Changing a Nanobody Against a Response Regulator, One Trial at a Time

The target is a response regulator transcription factor from Eubacteriales, possibly a single domain of the full protein. The binder is a nanobody.

Target sequence: MLKQRIKAVLRRTNLVDNELFVYEDITIDFNKMDVKKNGITIKLTAKEYRLLELLVKNSGQVLTRRTIPEKLWDTDGNFVDENALNVNIRRLRKKIEDDSKNPKYIITVFSIGYTWGKTS
Starting nanobody: QVQLQESGGGLVQAGGSLRLSCAASGSISSLNIVDWDRQAPGKQRELVATILKDGSTEYADSVKGRFTISRDNAKNTVYLQMNSLKPEDTAVYYCNADRFRYGLPGNEYWGQGTQVTVSS

Co-folded model of the target and the binder:
């Protein structure tokens, strides 16, 4: 509780902090590629971090199961396995969700893909 | 429906070995991923080892060379062979799995956990 209040005050006093993302108990420093949950640094693999960054930077959009691998792993046009997406979503949820079975950050949009944050 | 049950935990001296078992009530050949996670008191849950449906494996750096994950489809069981155990391996070990379903939330399955205690 107190750490969240301190973060909120610091964010309001630093309006030019364009490389810091805060949502609920998640904080991302894009310059340092540092992710914190409830104030505690969590270690992500490079693939997990890129997946998190993609979802967060496209908050408000539903990214399709086809689009996500193309943006993350196919930087030179190569196709990647859709099973790899499933594995990385599972691993990222296990690290950032309070309950990966009932996610509140990485939301499945039935038959389409994934989005960051609240569903409909 | 798959249910998972861990066994094989216990008290062991440093340098010793244990073999954990994760027995499934259904066929493990239908599971796309099986993980062993662990959680020590006061610490975050961490991934220890992964085995995918195609047989490929991954390990946390802290256990590489000491732990081996394997599966026996005939016995519907996934194993974690733990050698050269250290006091820092003391934790509750959880078996968990997922059957990825395209376009739908995955079906996650979790065991109850088995305690491993490594005395110095």
């Amino acid at each position: 509780m107190l750490k969240q209040r301190i973060k909120a005050v610091l964010r309001r006093t630093n309006l030019v902090d364009n490389e810091l993302f805060v949502y609920e108990d998640i904080t991302i420093d894009f310059n340092k590629m540092d992710v914190k949950k409830n104030g505690i640094t969590i270690k992500l693999t490079a693939k997990e971090y890129r997946l998190l960054e993609l979802l967060v930077k496209n908050s408000g959009q539903v990214l399709t199961r086809r689009t996500i691998p193309e943006k993350l792993w196919d930087t030179d046009g190569n196709f990647v396995d859709e099973n790899a997406l499933n594995v990385n979503i599972r691993r990222l949820r296990k690290k950032i969700e309070d309950d990966s079975k009932n996610p509140k950050y990485i939301i499945t949009v039935f038959s389409i893909g994934y989005t960051w944050g609240k569903t409909s | 429906q798959v249910q998972l049950q861990e066994s094989g935990g216990g008290l062991v001296q440093a340098g010793g070995s244990l073999r954990l078992s994760c027995a499934a009530s259904g066929s493990i050949s239908s599971l796309n991923i099986v993980d062993w996670d662990r959680q020590a008191p006061g610490k975050q849950r961490e991934l220890v080892a992964t085995i995918l449906k195609d047989g490929s494996t991954e390990y946390a750096d802290s256990v590489k060379g000491r732990f081996t994950i394997s599966r026996d489809n005939a016995k519907n069981t996934v194993y974690l062979q733990m050698n050269s155990l250290k006091p820092e391996d003391t934790a509750v070990y959880y078996c968990n799995a997922d059957r990825f379903r395209y376009g739908l939330p995955g079906n996650e399955y979790w065991g109850q956990g088995t305690q491993v205690t490594v005395s110095s």

Everything here, structures and outcomes alike, is computed; nothing has been measured. Whether any of these designs binds in reality is unknown.

The site centers on a target helix with a strongly basic face: Arg90, Arg91 and Lys94, with Asn83, Asn86 and Val87 alongside. Nearby loops add Arg65, Ser100, Lys101, Phe110 and Ser111. In the starting model, the binder meets the positive charges with acids: Asp35 in CDR1, Asp37 in the framework, Glu58 in CDR2, and Asp98 and Glu108 in CDR3. Binder Ile33 and Phe100 cover the less polar part of the helix around Val87, while Leu104 rests against Phe110.

Each trial is compared with the parent, the best design so far. The starting nanobody is the first parent.

Trial 1. The changes are L52I in CDR2 and D98I in CDR3. Leu52 only grazes target Val87, while Asp98 lies against Arg90 and forms a salt bridge with it. The double variant underperforms the parent in silico by a wide margin, and the parent stays. No trustworthy placement is predicted, so new contacts cannot be read. Isoleucine puts a bulky, greasy side chain where an acid faced an arginine, which may hurt, but the two changes are not separated.

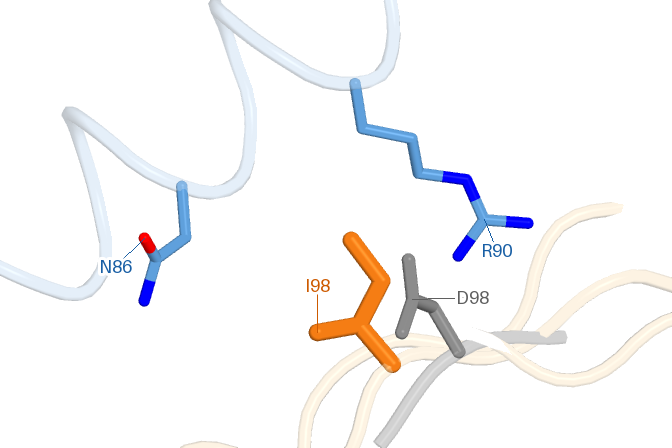
Close-up of D98I near target Asn86 and Arg90, with the old side chain in gray, the new one in orange and the target's residues in blue. Only one of the repeated predictions is pictured each time, with dashes for its possible hydrogen bonds; a bond that most other predictions lack is treated as absent in the text.

Trial 2. E58D in CDR2 is paired with L104V in CDR3. Glu58 forms a salt bridge with target Arg91, and Leu104 packs against Phe110. In silico, the pair falls far short of the parent, which is kept. The model does not settle on a reliable pose. Both new side chains keep the old chemistry but are smaller, so lost reach is a plausible cause; which change matters more is unknown.

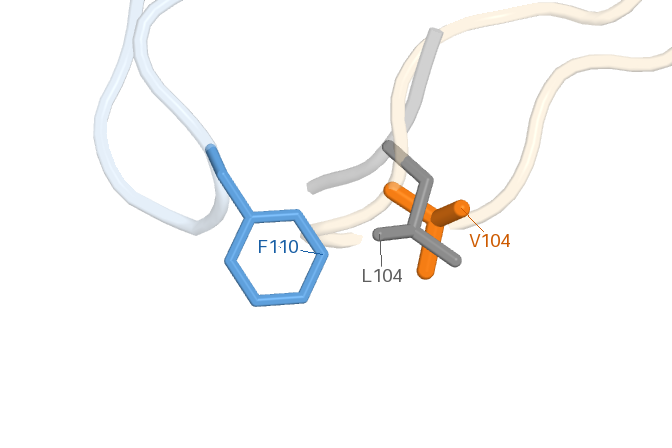
Close-up of L104V beside target Phe110.

Trial 3. The change is G103Q, in CDR3. Gly103 has no side chain to offer; its backbone hydrogen-bonds with the backbone of target Ser111. The variant underperforms heavily in silico, leaving the parent in place. Its binding position is too uncertain to interpret. Glutamine adds a sizeable side chain where there was none, and the likely problem is a lack of room for it.

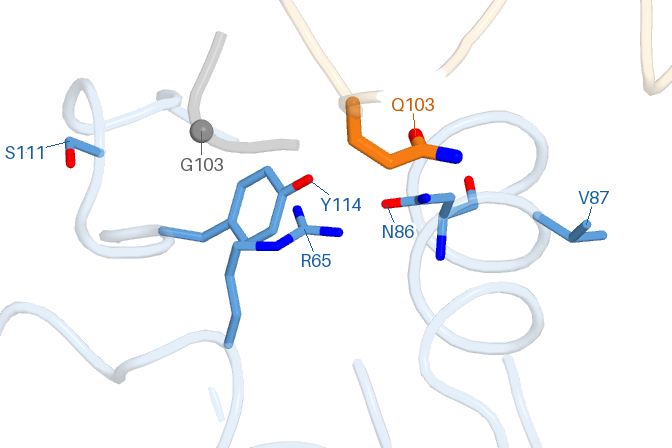
Close-up of G103Q, laid onto the parent's pose, near target Arg65, Asn86, Val87, Ser111 and Tyr114.

Trial 4. Two neighbors in CDR3 change: N96Q and A97E. Asn96 hydrogen-bonds to target Arg90 and Lys94, while Ala97 makes only slight contact with Arg90. Against the parent, the variant does far worse in silico and is dropped. No dependable contacts emerge. An extra acid near Arg90 might look helpful by charge alone, so the added size of both side chains is the likelier trouble, though the trial cannot divide the blame.

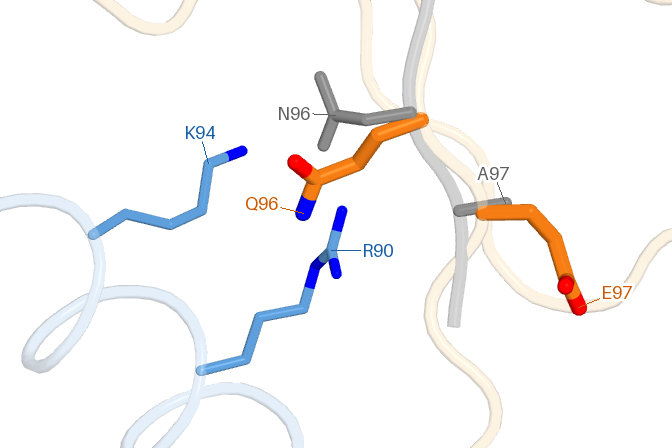
Close-up of N96Q and A97E, laid onto the parent's pose, near target Arg90 and Lys94.

Trial 5. I33L in CDR1 comes with P105R in CDR3. Ile33 packs against target Val87 and Arg90; Pro105 has a glancing contact with Thr108. The result is a steep drop in silico, and the parent carries on. The variant's pose cannot be relied on. Arginine brings positive charge to an already basic site, a likely handicap, but a contribution from I33L cannot be ruled out.

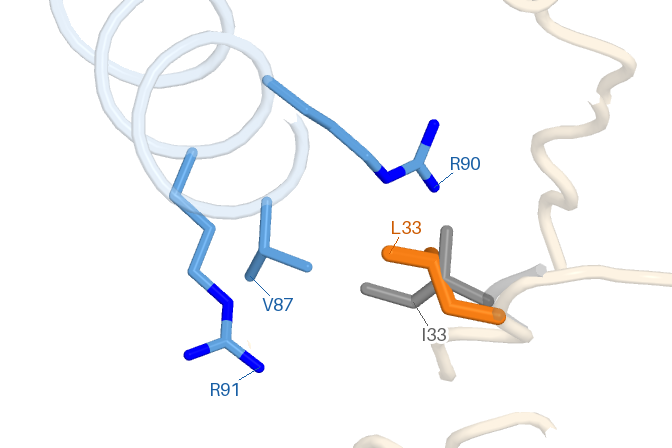
Close-up of I33L, laid onto the parent's pose, near target Val87, Arg90 and Arg91.

Trial 6. The changes are D35Q in CDR1 and E108L in CDR3. Asp35 forms salt bridges with target Arg90 and Lys94. Glu108 forms one with Arg90, hydrogen-bonds to Ser100 and packs on Lys101. Together they underperform by a large margin in silico, so the parent remains. The modelled complex is not firm enough to show replacement contacts. Two negative charges facing a basic surface are gone at once, which probably weakens the predicted attraction.

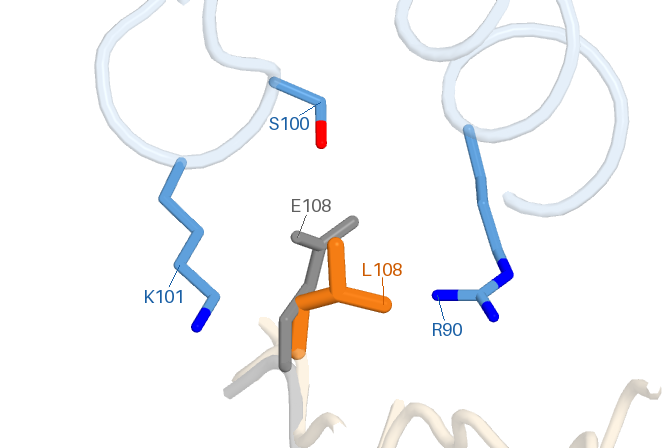
Close-up of E108L, laid onto the parent's pose, near target Arg90, Ser100 and Lys101.

Trial 7. F100S alters CDR3. Phe100 packs its aromatic ring against target Asn83, Asn86 and Val87. This variant underperforms the parent in silico, plainly though not as drastically as the earlier ones, and is set aside. Its placement is uncertain. Serine is small and polar, so it likely cannot replace the nonpolar surface that phenylalanine provides.

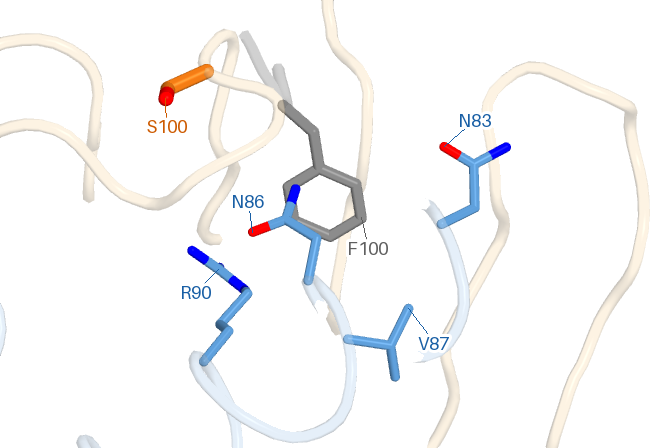
Close-up of F100S near target Asn83, Asn86, Val87 and Arg90.

Trial 8. D35S changes CDR1 alone. Asp35 is the acid that pairs with target Arg90 and Lys94. The variant is far behind the parent in silico, and the parent stands. No clear binding position is predicted. Serine is polar but uncharged, so the likely cost is the loss of negative charge opposite two positive residues.

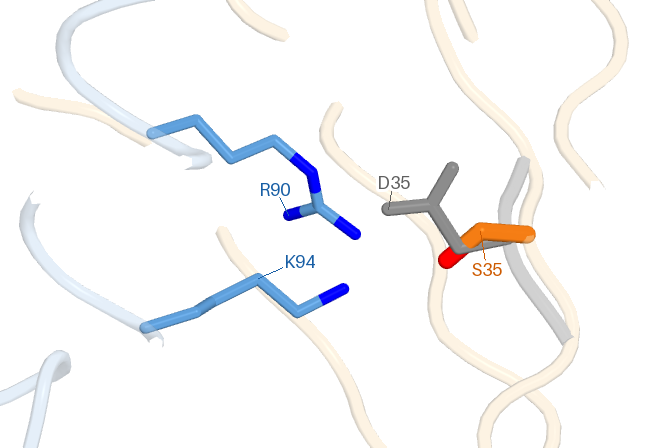
Close-up of D35S, laid onto the parent's pose, near target Arg90 and Lys94.

Trial 9. N96G changes CDR3 alone. Asn96 holds hydrogen bonds to target Arg90 and Lys94. Once more the variant greatly underperforms in silico, and the parent is retained. The model gives no pose worth reading in detail. Glycine has no side chain, so it probably cannot supply the polar group that asparagine offers here.

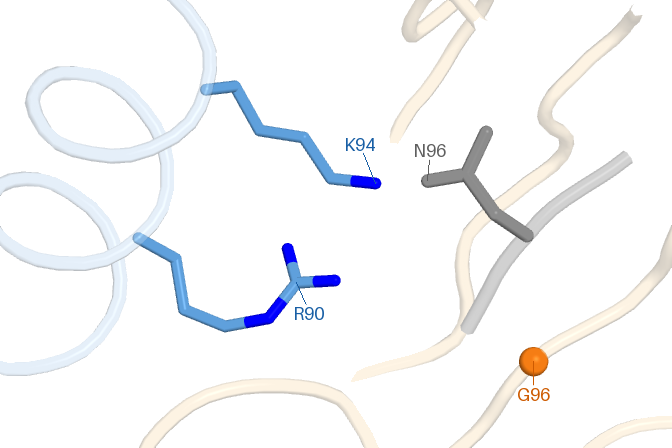
Close-up of N96G near target Arg90 and Lys94.

Trial 10. N96L tests the same CDR3 position, where Asn96 hydrogen-bonds to target Arg90 and Lys94. Leucine too is much worse than the parent in silico and goes no further. Its pose is unreliable. Leucine is close to asparagine in size but nonpolar, which suggests that filling the space is not enough and that polarity matters.

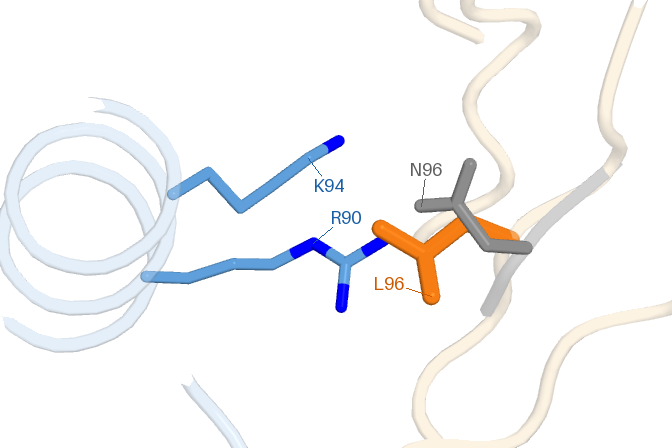
Close-up of N96L, laid onto the parent's pose, near target Arg90 and Lys94.

Trial 11. Y102G is a change in CDR3. Tyr102 packs against target Arg65 and Glu82. The variant outperforms the parent in silico, by a clear margin, and becomes the new parent. Gly102 has no steady contact with the target, and binder Phe100 no longer packs on Asn83. The contacts therefore show only losses and do not explain the gain.

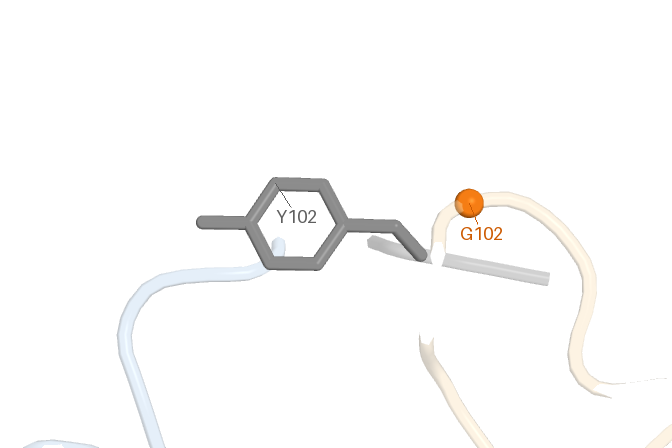
Close-up of Y102G, with the old binder laid onto the new pose and no target residue close enough to be drawn.

Trial 12. D98G and P105V both fall in CDR3. Asp98 packs on target Arg90 and forms a salt bridge with it, while Pro105 barely reaches Arg93. The pair outperforms the parent by a wide margin in silico and becomes the new parent. Gly98 now only skims Arg90. Val105 packs on Asn86, Ile89 and Arg90, and its backbone hydrogen-bonds to Thr108 and Tyr114. Elsewhere, the Arg45 side chain hydrogen-bonds to the backbone of Lys94, the Ala97 backbone bonds to Arg90, and Phe100 regains Asn83. Valine's compact nonpolar side chain may suit its new surroundings, but the changes cannot be credited separately.

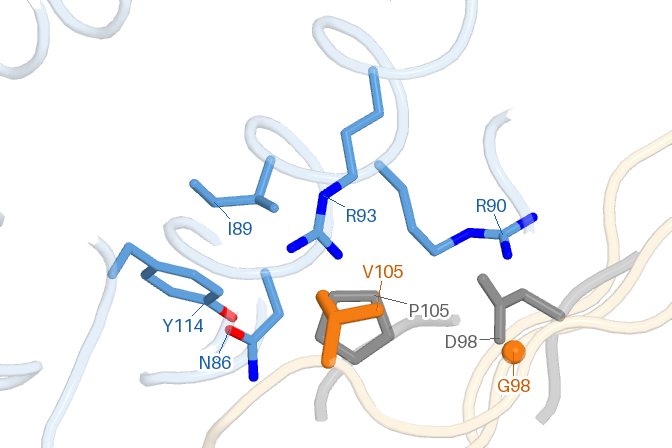
Close-up of D98G and P105V near target Asn86, Ile89, Arg90, Arg93 and Tyr114.

Trial 13. L104V and V105R change neighboring CDR3 positions. In this parent, Leu104 packs broadly on target Arg65, Thr108, Ser111, Ile112, Gly113 and Tyr114; Val105 has the packing and backbone bonds just described. The double variant underperforms severely in silico, and the parent holds. Its pose is not trustworthy. A smaller side chain at 104 and a positive one at 105, near Arg90, could each do harm.

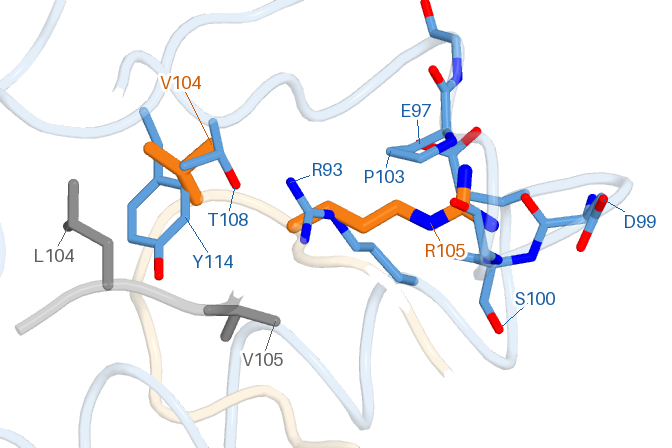
Close-up of L104V and V105R, laid onto the parent's pose, with target residues including Arg93, Lys104, Thr108 and Tyr114.

Trial 14. V105W changes CDR3 alone. Val105 packs on target Asn86, Ile89 and Arg90, with backbone hydrogen bonds to Thr108 and Tyr114. In silico, tryptophan lags the parent by a wide margin and is not kept. Trp105 retains both backbone bonds and packs on Asn86, Arg90 and Tyr114, but loses Ile89. Glu108 now packs on Lys101 instead of Arg90. The contacts explain the size of the drop only in part; tryptophan's bulk is the likely problem.

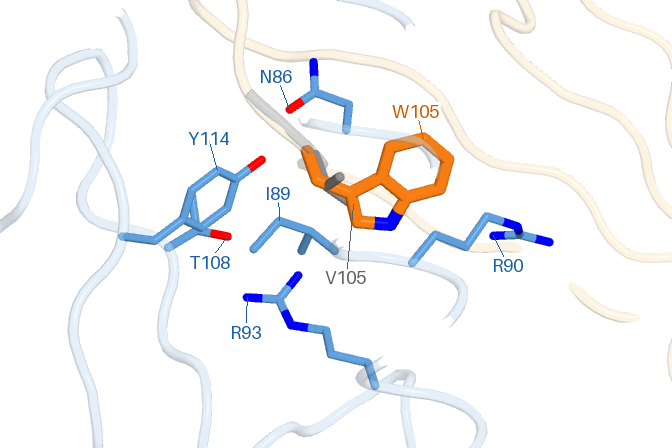
Close-up of V105W near target Asn86, Ile89, Arg90, Arg93, Thr108 and Tyr114.

Trial 15. F100Y and L104A are both in CDR3. Phe100 packs on target Asn83 and Asn86, and Leu104 covers the broad patch from Arg65 to Tyr114. The pair underperforms by a large margin in silico, and the parent is unchanged. Tyr100 keeps only Asn86, and Ala104 only Tyr114. Leu52 picks up Asn83 and Glu108 packs on Lys101, but Arg45 loses its bond to the Lys94 backbone. Alanine is probably too small to cover Leu104's patch; the effect of F100Y remains unclear.

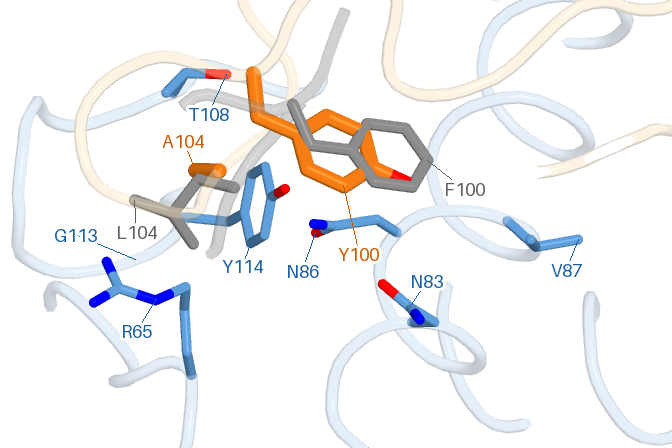
Close-up of F100Y and L104A near target Arg65, Asn83, Asn86, Val87, Thr108, Gly113 and Tyr114.

Trial 16. I33V in CDR1 is combined with D54S in CDR2. Ile33 packs on target Val87 and Arg90, while Asp54 has no steady contact. The variant matches the parent in silico, near enough, and the parent stays. Val33 keeps Arg90 but loses Val87, and Ser54 still touches nothing steadily. Valine is only slightly smaller than isoleucine and equally nonpolar, which may be why so little changes.

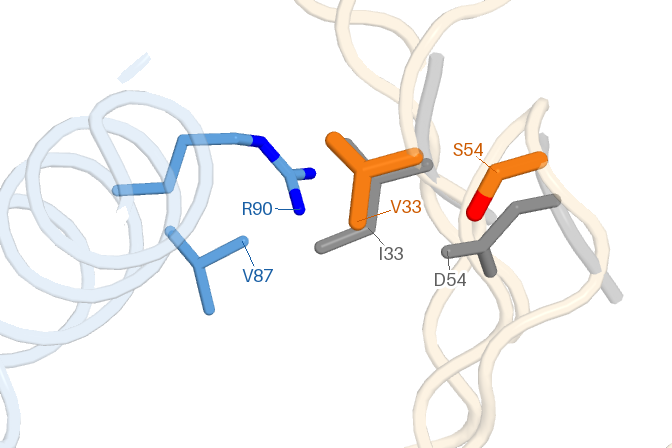
Close-up of I33V and D54S near target Val87 and Arg90.

Trial 17. G98K and G103K put two lysines into CDR3. Gly98 barely meets target Arg90; the Gly103 backbone hydrogen-bonds to Asn86. The variant is much weaker than the parent in silico and is discarded. No solid pose is predicted. Both changes add bulk and positive charge to a basic site, a likely double penalty, though either could dominate.

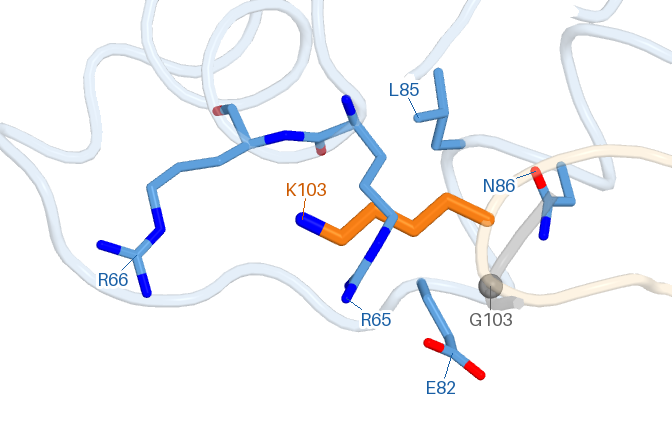
Close-up of G103K, laid onto the parent's pose, near target Arg65, Arg66, Glu82, Leu85 and Asn86.

Trial 18. D54S is made alone in CDR2, where Asp54 has no steady contact with the target. In silico it performs on a par with the parent, which is kept. Ser54 makes no steady contact either. With nothing gained or lost at the interface, a neutral result is unsurprising.

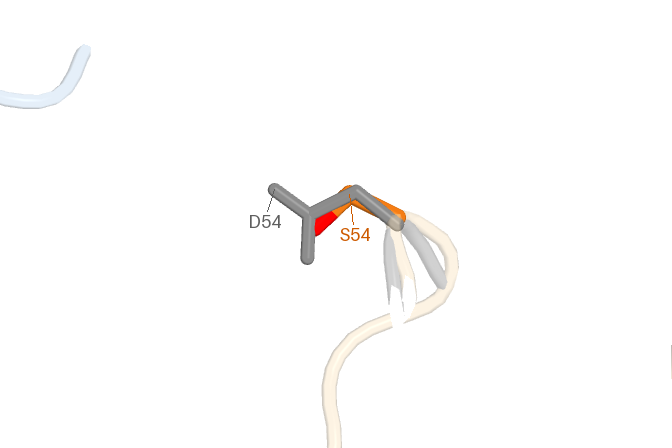
Close-up of D54S, with no target residue close enough to be drawn.

Trial 19. A97Y and L104M are both in CDR3. The Ala97 backbone hydrogen-bonds to target Arg90, and Leu104 packs across the patch from Arg65 to Tyr114. The pair underperforms badly in silico, so the parent remains. Tyr97 loses the backbone bond and just grazes Arg90. Met104 keeps all of leucine's contacts and adds Phe110. Leu52 gains Val87, Glu58 packs on Arg91, and the Asn96 backbone bonds to Arg90; Arg45 loses the Lys94 backbone, and Val105 loses Ile89. Tyrosine's bulk at 97 is a reasonable suspect, but the trial does not isolate it.

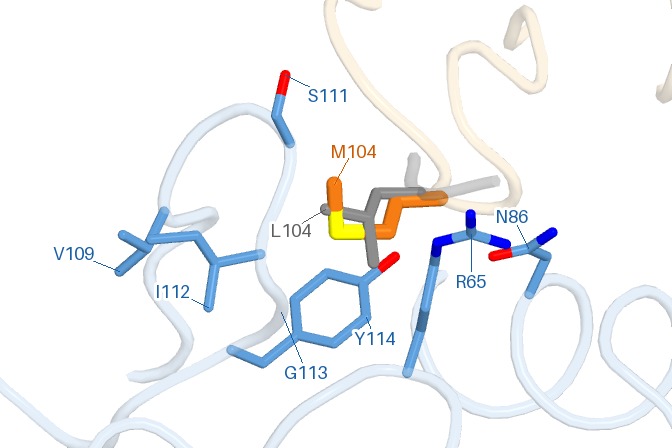
Close-up of L104M near target Arg65, Asn86, Val109, Ser111, Ile112, Gly113 and Tyr114.

The best design overall is the one from trial 12, which carries Y102G, D98G and P105V and far outperforms the starting nanobody in silico.

Final design: QVQLQESGGGLVQAGGSLRLSCAASGSISSLNIVDWDRQAPGKQRELVATILKDGSTEYADSVKGRFTISRDNAKNTVYLQMNSLKPEDTAVYYCNAGRFRGGLVGNEYWGQGTQVTVSS

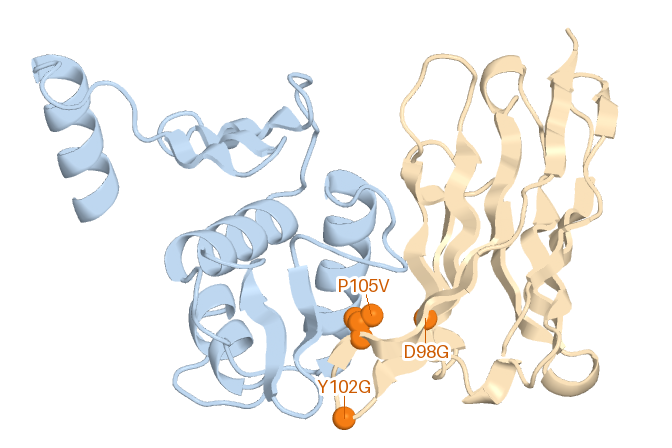
The whole final complex, with the target in pale blue, the binder in pale orange and the side chains that differ from the start as orange spheres.

What does this target want from a binder? The predictions favor negative charge against its basic helix. Asp35 has the clearest support, since serine alone costs a great deal. Glu58 and Glu108 make similar contacts, but were changed only alongside other residues. Position 96 favors asparagine: neither glycine nor leucine will do.

Around these polar contacts, the predictions favor well-fitted nonpolar side chains. Phe100 outperforms serine, and Val105 outperforms the much larger tryptophan. Leu104 covers a broad patch, and every variant with valine, alanine or methionine there does far worse, though always with a second change. Position 33 appears to accept isoleucine or valine.

CDR3 also favors small residues at certain points. Glycine is clearly preferred over tyrosine at 102 and over glutamine at 103. Gly98 arrived together with Val105, so their shares of the gain are unknown. Position 54 lies away from the contacts and tolerates aspartate or serine.

The predictions advise against removing the acid at 35, adding bulk at 103 or 105, and probably against placing lysine or arginine beside the target's own arginines, although those positive changes were never tried alone.